Designing a minibinder against Paraburkholderia dihydroneopterin aldolase

A tryptophan, one residue from the end of the chain, marks this site on dihydroneopterin aldolase from Paraburkholderia. The binder is a 64-residue miniprotein that meets the site with two helices. All structures and binding outcomes here are computed predictions, not measurements.

Target sequence: MNVIDKNVLERPHLAASEMDVIFIEGFEGDTVIGIDPDELTTPQPVRIDLWAGVPHSHACDTDRIFDTIDYSKVHTALESLLATHKLQLLEALAETIAQMLLVDFGAHWVRVSLAKPRKFANVKAVGVTIERTVRWP

Starting binder: MSKEVIEYIEMILDMALFQLEALLESLAKGSSEEEKQKAIERFERNIKRYKRDLKDYLERKAKQ

Structure prediction before any mutation:
């Protein structure tokens, strides 16, 4: 199930008007992540920004939440994931978030940015940003 | 049919086929009946949405 072509070859060649993007910006939470000795058991702050694209939907025309990605449910899923995951690598956590959006929430395209703020005193943040899309060969 | 419409249809098909692959993986040997049922419900929810979105798109383009 988690085998998705991570080498995204292309996005659909649609104008932006044919895709709606839903986002969560600035999600902050604590989680155990990282492989440095001081990261192995102690929760640390992480910041998550995510965007999920879907084909332009009738949700904008019908004012119904069922017809688009529900960001409240995404927020709840993020909190649950941070509390329950067993991952060590920030990149693996970002990939898990991306797969959740693609599989569980049915997005066509996602961008996920995952950062550790102030990992170093003189650095605002370090992290990863990934983009994924579904594509059937 | 315009290239724009064909590309929209292809995007919907990509999503549907991706969801089918996810379902088949979840139904693979070793999954509990509860996990299989959740995977089926997820698949049905997503496919229902994609079918509705495609129908609505095609209706809008037919009026243009």
């Amino acid at each position: 199930m988690n085998v998705i072509d991570k080498n995204v070859l292309e996005r659909p060649h649609l104008a932006a008007s044919e895709m709606d993007v839903i986002f969560i910006e600035g999600f902050e939470g604590d989680t155990v992540i990282g492989i440095d000795p001081d990261e192995l058991t102690t929760p640390q702050p992480v910041r998550i920004d995510l965007w999920a694209g879907v084909p332009h939907s009738h949700a904008c025309d019908t004012d119904r939440i069922f017809d688009t990605i529900d960001y409240s449910k995404v927020h709840t899923a993020l909190e649950s994931l941070l509390a329950t995951h067993k991952l060590q690598l920030l990149e693996a956590l970002a990939e898990t978030i991306a797969q959740m959006l693609l599989v569980d929430f049915g997005a066509h395209w996602v961008r996920v940015s995952l950062a550790k703020p102030r990992k170093f005193a003189n650095v605002k943040a370090v992290g990863v940003t990934i983009e994924r899309t579904v594509r059937w060969p | 049919m315009s290239k724009e419409v064909i590309e929209y249809i292809e995007m919907i098909l990509d999503m549907a086929l991706f969801q089918l692959e996810a379902l088949l993986e979840s139904l693979a040997k070793g999954s509990s009946e509860e996990e299989k049922q959740k995977a089926i419900e997820r698949f049905e929810r997503n496919i229902k949405r994609y079918k509705r979105d495609l129908k609505d798109y095609l209706e809008r383009k037919a009026k243009q």

At the start, the binder's first helix lies against the target's P55, H108, L102, V103, V134 and that tryptophan, W136. Its second helix follows the target's backbone from V103 to G106 and reaches toward H58 and D67. Every edit is to the binder, and each mutant is made from and compared with the best design so far.

1. Q: What does E7Q do in the first helix? A: It is predicted to leave binding about the same. Neither glutamate nor glutamine keeps a steady contact with the target, so the charge here seems to matter little. The starting design stays in place.

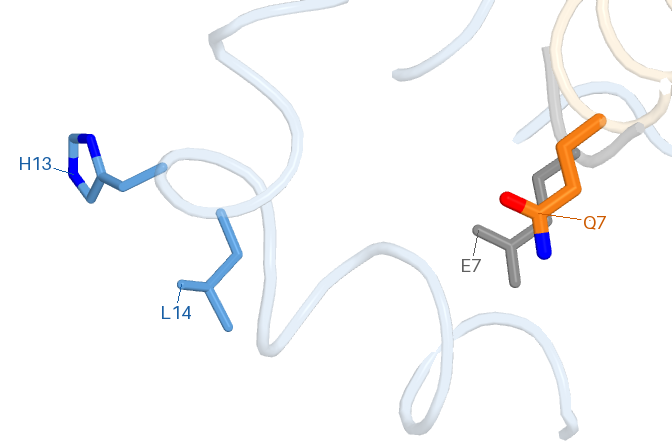
E7Q near target H13 and L14, with the old side chain gray, the new one orange and target residues blue. These views use one predicted model apiece and draw its polar contacts as dashes; a bond that most other predictions lack is treated as absent in the text.

2. Q: How do E4K, F18M and Q19M fare together in the first helix? A: They are predicted to weaken binding greatly, and the mutant cannot be placed reliably on the target. E4 sits near the like-charged target E18, binder F18 rests on target L102, V103 and V134, and Q19 hydrogen-bonds to the backbone of L102 and V103. Methionine supplies neither a ring nor an amide, which may explain the loss, but no edit is isolated. None is kept.

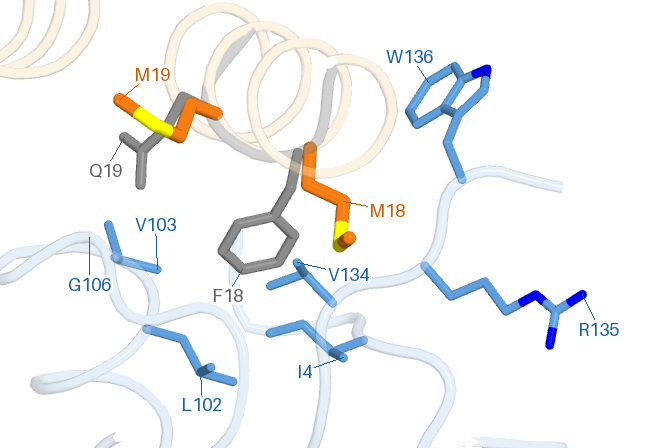
F18M and Q19M laid onto the earlier pose, near target L102, V103, G106 and V134.

3. Q: What about R52K in the second helix? A: Predicted binding hardly changes. R52 lies against target F66 and forms a salt bridge with D67, but is also close to the positive R64. Lysine makes no lasting contact, while binder R49 gains a hydrogen bond to the backbone of target T68 and binder Y57 meets target H58. These changes may offset one another, and R52 stays.

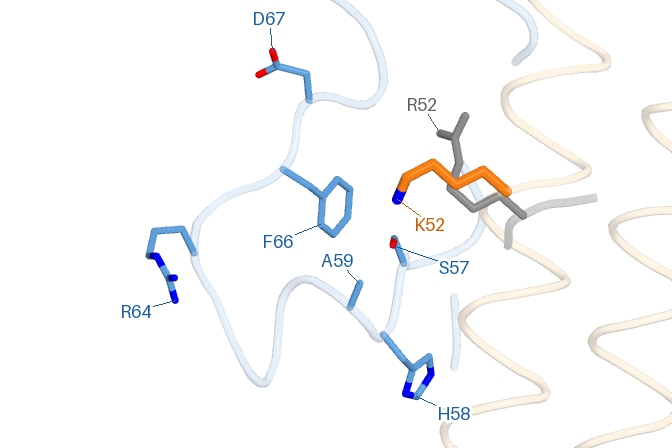
R52K with target H58, R64, F66 and D67.

4. Q: What happens with M15E, midway along the first helix? A: Binding is predicted to weaken sharply. M15 nestles against target P55, H108 and V134, whereas the glutamate mutant has no dependable placement. Burying a carboxylate against this largely nonpolar surface probably costs too much. Methionine stays.

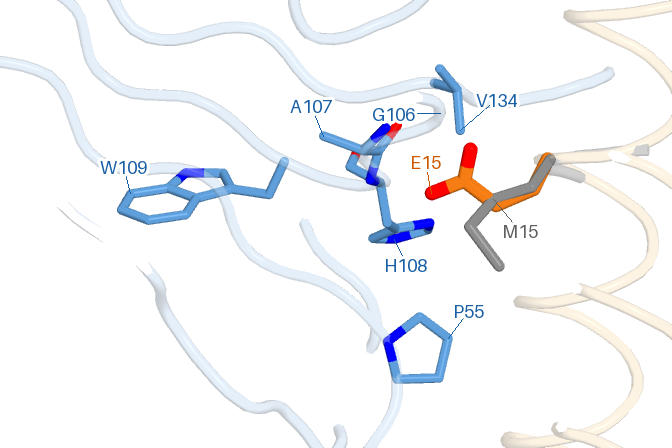
M15E laid onto the earlier pose, near target P55, H108 and V134.

5. Q: And M15R at the same position? A: This is predicted to weaken binding, though less severely than glutamate. The binder's position is again uncertain, leaving no trustworthy replacement for methionine's contacts with target P55, H108 and V134. Since both charges lose ground, the pocket seems to prefer an uncharged, hydrophobic side chain. The edit is dropped.

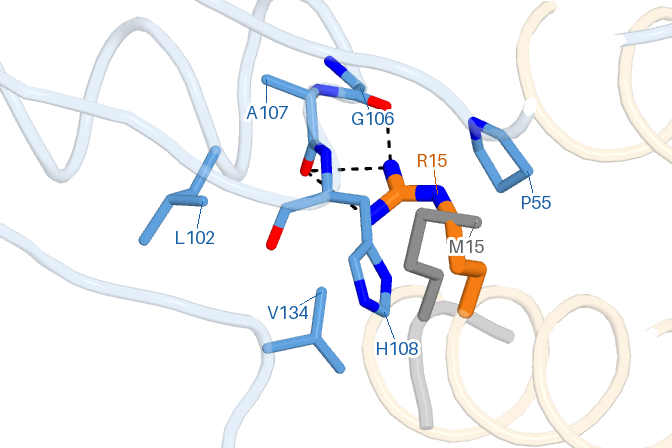
M15R with target P55, A107, H108 and V134.

6. Q: What comes of E4W, E7L and F18I, all in the first helix? A: The prediction is much weaker binding, with no convincing arrangement of the complex. E4 has only an unfavorable neighbor, target E18, and E7 has no steady partner, so the clearest loss is the ring of binder F18 on target L102, V103 and V134. A shorter, branched isoleucine may cover that patch poorly, although the other edits could contribute. All three are discarded.

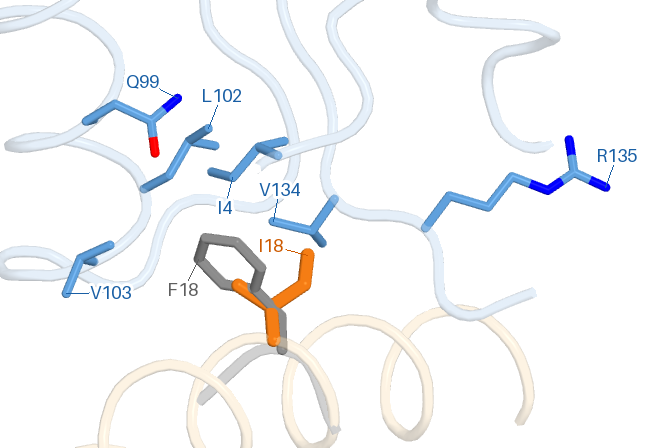
F18I laid onto the earlier pose, near target L102, V103 and V134.

7. Q: How does E10L in the first helix fare? A: It is predicted to strengthen binding. E10 has no steady target contact, and leucine only grazes target R11. So light a touch does not fully explain the gain, though leucine's preference for helices may help. This mutant becomes the best design so far.

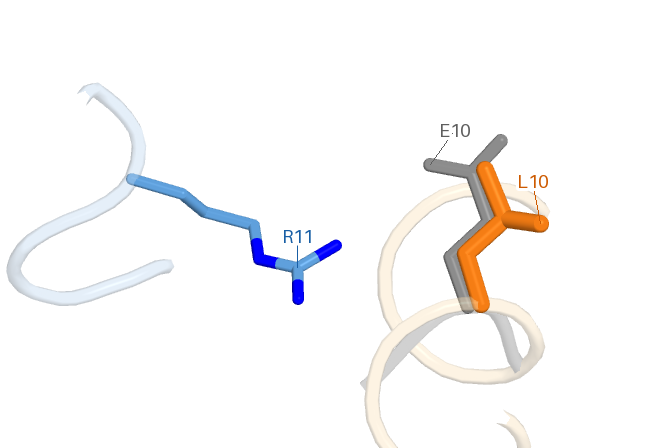
E10L beside target R11.

8. Q: What follows from L17F and F18S in the first helix, with D56E in the second? A: Together they are predicted to weaken binding substantially, and no reliable complex emerges. Beforehand, L17 leans on target W136, F18 on target L102, V103 and V134, and D56 on target H58. A small, polar serine would leave the hydrophobic patch uncovered, a plausible cause that cannot be separated from the other edits. None is carried forward.

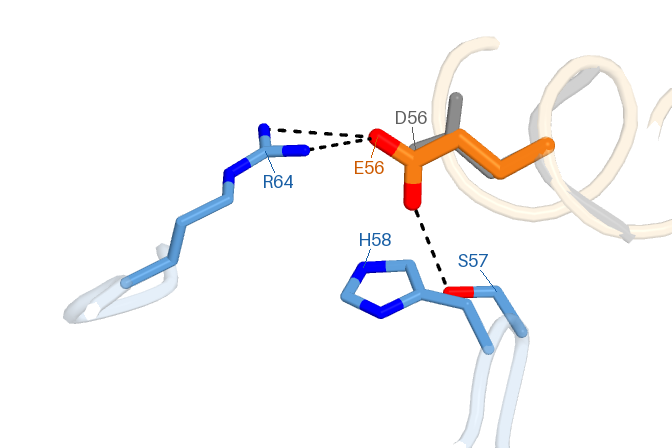
D56E with target S57, H58 and R64.

9. Q: What do E4K in the first helix and Y50F in the second do together? A: The pair is predicted to strengthen binding. Lysine removes the like-charge pairing with target E18 and lightly brushes target S17 and E18. F50 still lies on target G106 but gives up tyrosine's hydrogen bond to its backbone. Elsewhere, binder D14 gains hydrogen bonds to target H108 and the W136 backbone and settles against V134, while binder D53 leaves target S57. Relief of charge repulsion may help, but neither edit can be credited alone. Both join E10L in the best design so far.

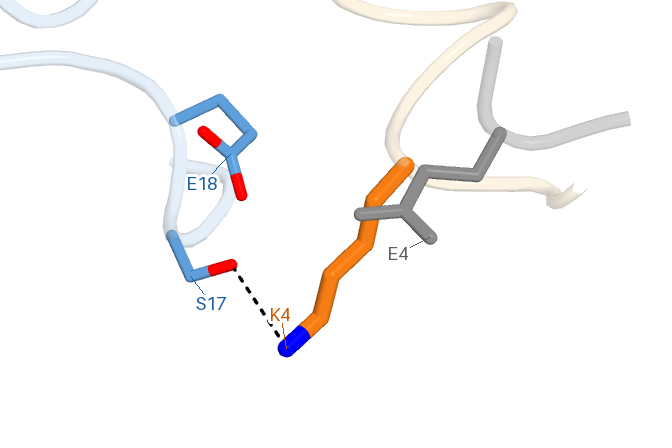
E4K with target S17 and E18.

10. Q: How about R42H and R45K in the second helix? A: A large weakening of binding is predicted, and the docking becomes uncertain. R42 rests on target V103 and D104 and forms a salt bridge with D104, while R45 hydrogen-bonds to that aspartate's backbone. The replacements may fit this end of the target helix poorly, but their separate effects are unknown. Both are dropped.

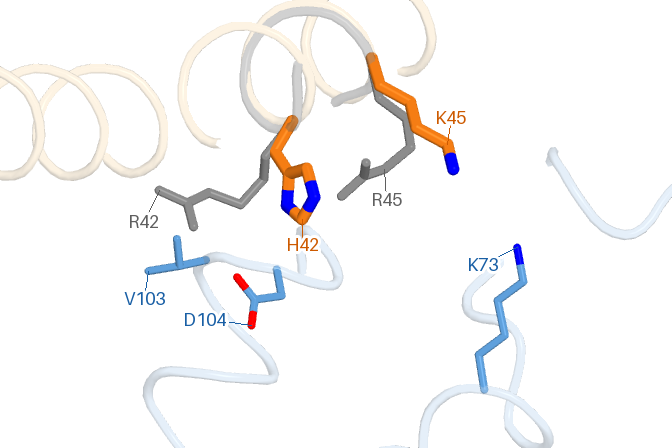
R42H and R45K laid onto the earlier pose, near target K73, V103 and D104.

11. Q: What is the effect of D14S in the first helix, with R49A and F50V in the second? A: They are predicted to weaken binding heavily, leaving the binder without a credible placement. D14 hydrogen-bonds to target H108 and the W136 backbone, R49 bonds to the backbone of target F105 and G106, and F50 covers G106. Every replacement is smaller, so both helices may lose their reach at once. The set is not kept.

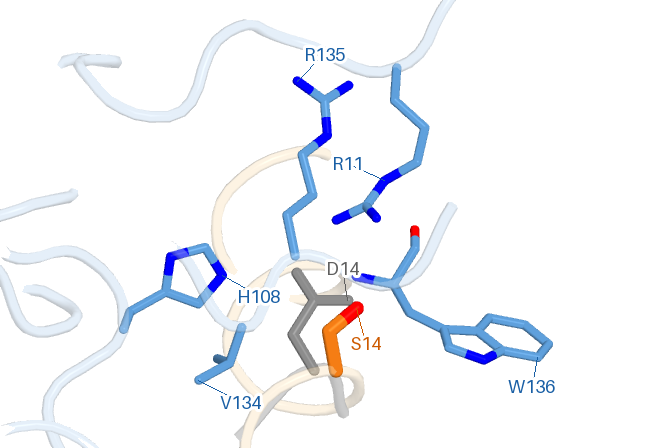
D14S laid onto the earlier pose, near target R11, H108, V134, R135 and W136.

12. Q: What does D14H do alone? A: It is predicted to weaken binding. Aspartate fits among target H108, V134, R135 and W136, hydrogen-bonding to H108 and the W136 backbone. Histidine retains only packing against W136, suggesting that a compact carboxylate suits this polar niche better than a ring. D14 stays.

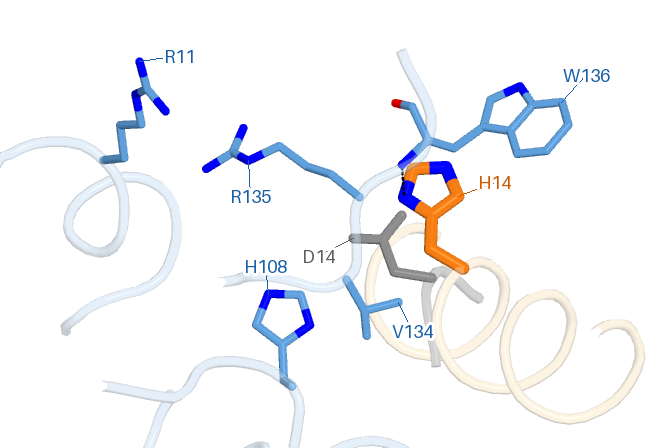
D14H with target R11, H108, V134, R135 and W136.

13. Q: What happens with I12R in the first helix and R60M in the second? A: Predicted binding weakens greatly, and the binder docks differently. I12 only skims target P55, whereas R12 hydrogen-bonds to the backbone of target L102, G106 and A107. R60 packs against and hydrogen-bonds to target H58, while M60 lands on target D61, D63 and I65. The new bonds belong to a different arrangement and apparently do not make up for the old one. Neither edit is kept.

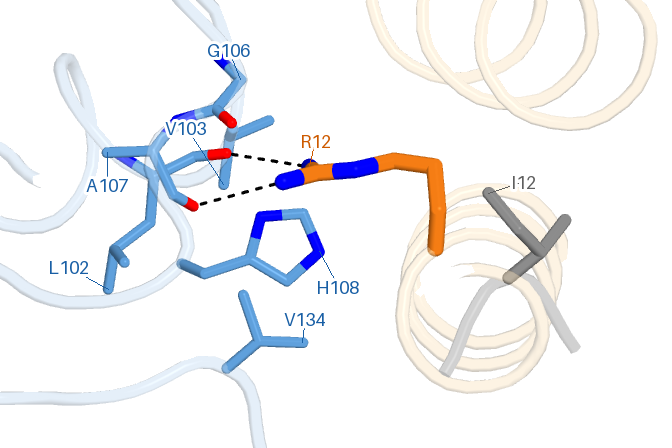
I12R near target L102, G106 and A107, with the old binder laid onto the new pose.

14. Q: How do R42E and F50H fare in the second helix? A: These are predicted to weaken binding by a wide margin, with no trustworthy docking. Glutamate replaces the salt-bridge partner of target D104 with a like charge, and histidine puts a more polar ring where F50 lies on target G106. Either change could be responsible, and both are discarded.

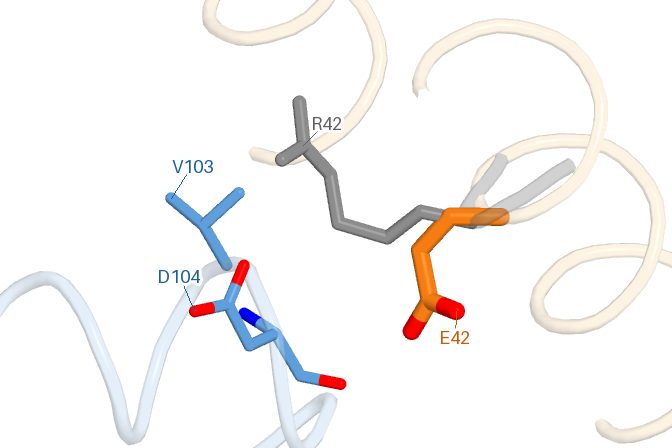
R42E laid onto the earlier pose, near target V103 and D104.

15. Q: What about M15A in the first helix, with Y57F in the second? A: Binding is predicted to weaken a great deal. M15 touches target P55, A107, H108 and V134, but alanine reaches only H108. Binder M11 also loses H108, and binder D14 loses its bonds to H108 and the W136 backbone. Binder position 57 only grazes the target with either ring, so an underfilled pocket at 15 is the likelier cause, though it is not isolated. The pair is dropped.

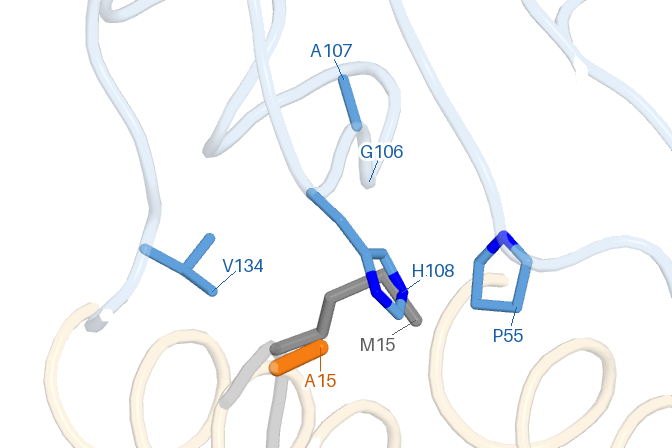
M15A with target P55, A107, H108 and V134.

16. Q: What does R42V do in the second helix? A: It is predicted to strengthen binding. Valine gives up arginine's packing and salt bridge with target D104 but stays against V103. The salt bridge is therefore dispensable in the model, and a compact nonpolar group may suit V103 better than the histidine or glutamate tried alongside other edits. V42 enters the best design so far.

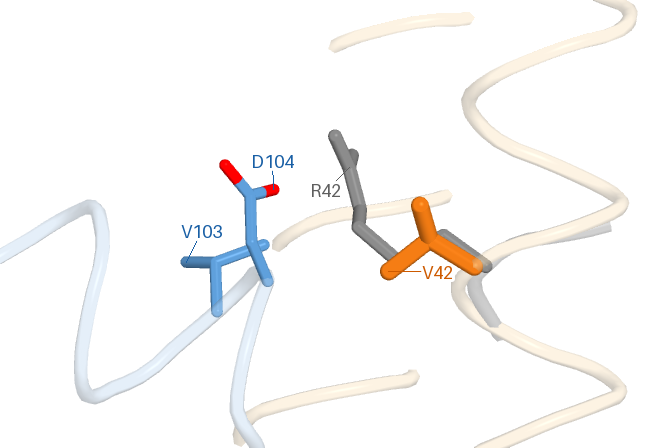
R42V with target V103 and D104.

17. Q: What comes of I6M, F18Y and I47M together? A: The combination is predicted to strengthen binding. In the first helix, Y18 preserves the ring's packing on target L102, V103 and V134 and adds a hydrogen bond to target Q99. Binder positions 6 and 47 have no steady target contact before or after. The hydroxyl is the most visible explanation, although the methionines could act through the binder's fold. All three edits are kept.

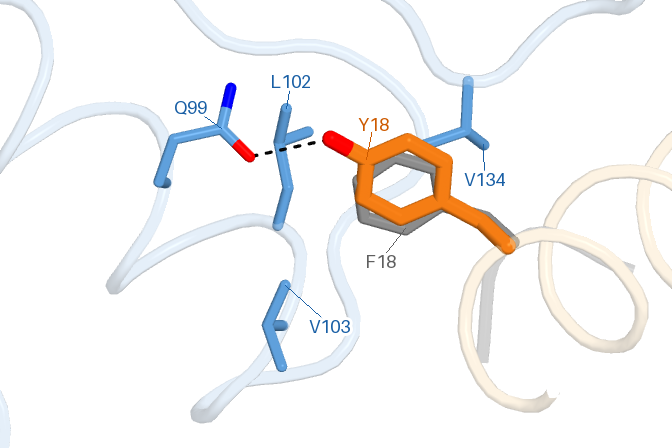
F18Y with target Q99, L102, V103 and V134.

The best design overall carries E4K, I6M, E10L, F18Y, R42V, I47M and Y50F. It is predicted to bind far more strongly than the start, and its interface is modelled with confidence.

Final binder: MSKKVMEYILMILDMALYQLEALLESLAKGSSEEEKQKAIEVFERNMKRFKRDLKDYLERKAKQ

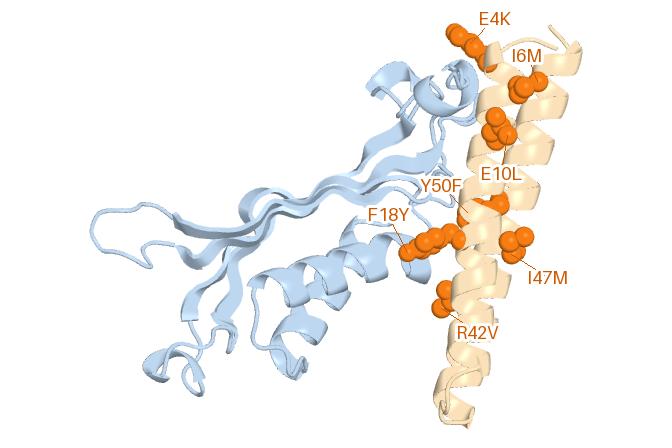
The whole final complex, with the target pale blue, the binder pale orange and side chains that differ from the start as orange spheres.

The predictions favor a hydrophobic center with well-placed polar groups around it. Binder position 15 suits a long, uncharged side chain such as methionine against target P55, A107 and H108. Position 18 appears to suit an aromatic ring over target L102, V103 and V134, with tyrosine also reaching Q99. Position 14 favors aspartate, which in the final model bonds to target H108 and the W136 backbone and forms a salt bridge with R11.

Around this center, the predictions favor leucine at binder position 10 beside target R11 and valine at 42 against target V103. Binder L17 packs on target W136, and binder Q19, R45, N46 and R49 hydrogen-bond to the target backbone between L102 and G106, though none was tested alone. K4 and F50 help as a pair but have no steady contact in the final model.

The predictions argue against either charge at binder position 15 and histidine at 14. With less certainty, because the edits came in groups, they also disfavor shrinking 15, removing the ring at 18, arginine at 12, and a negative charge facing target D104.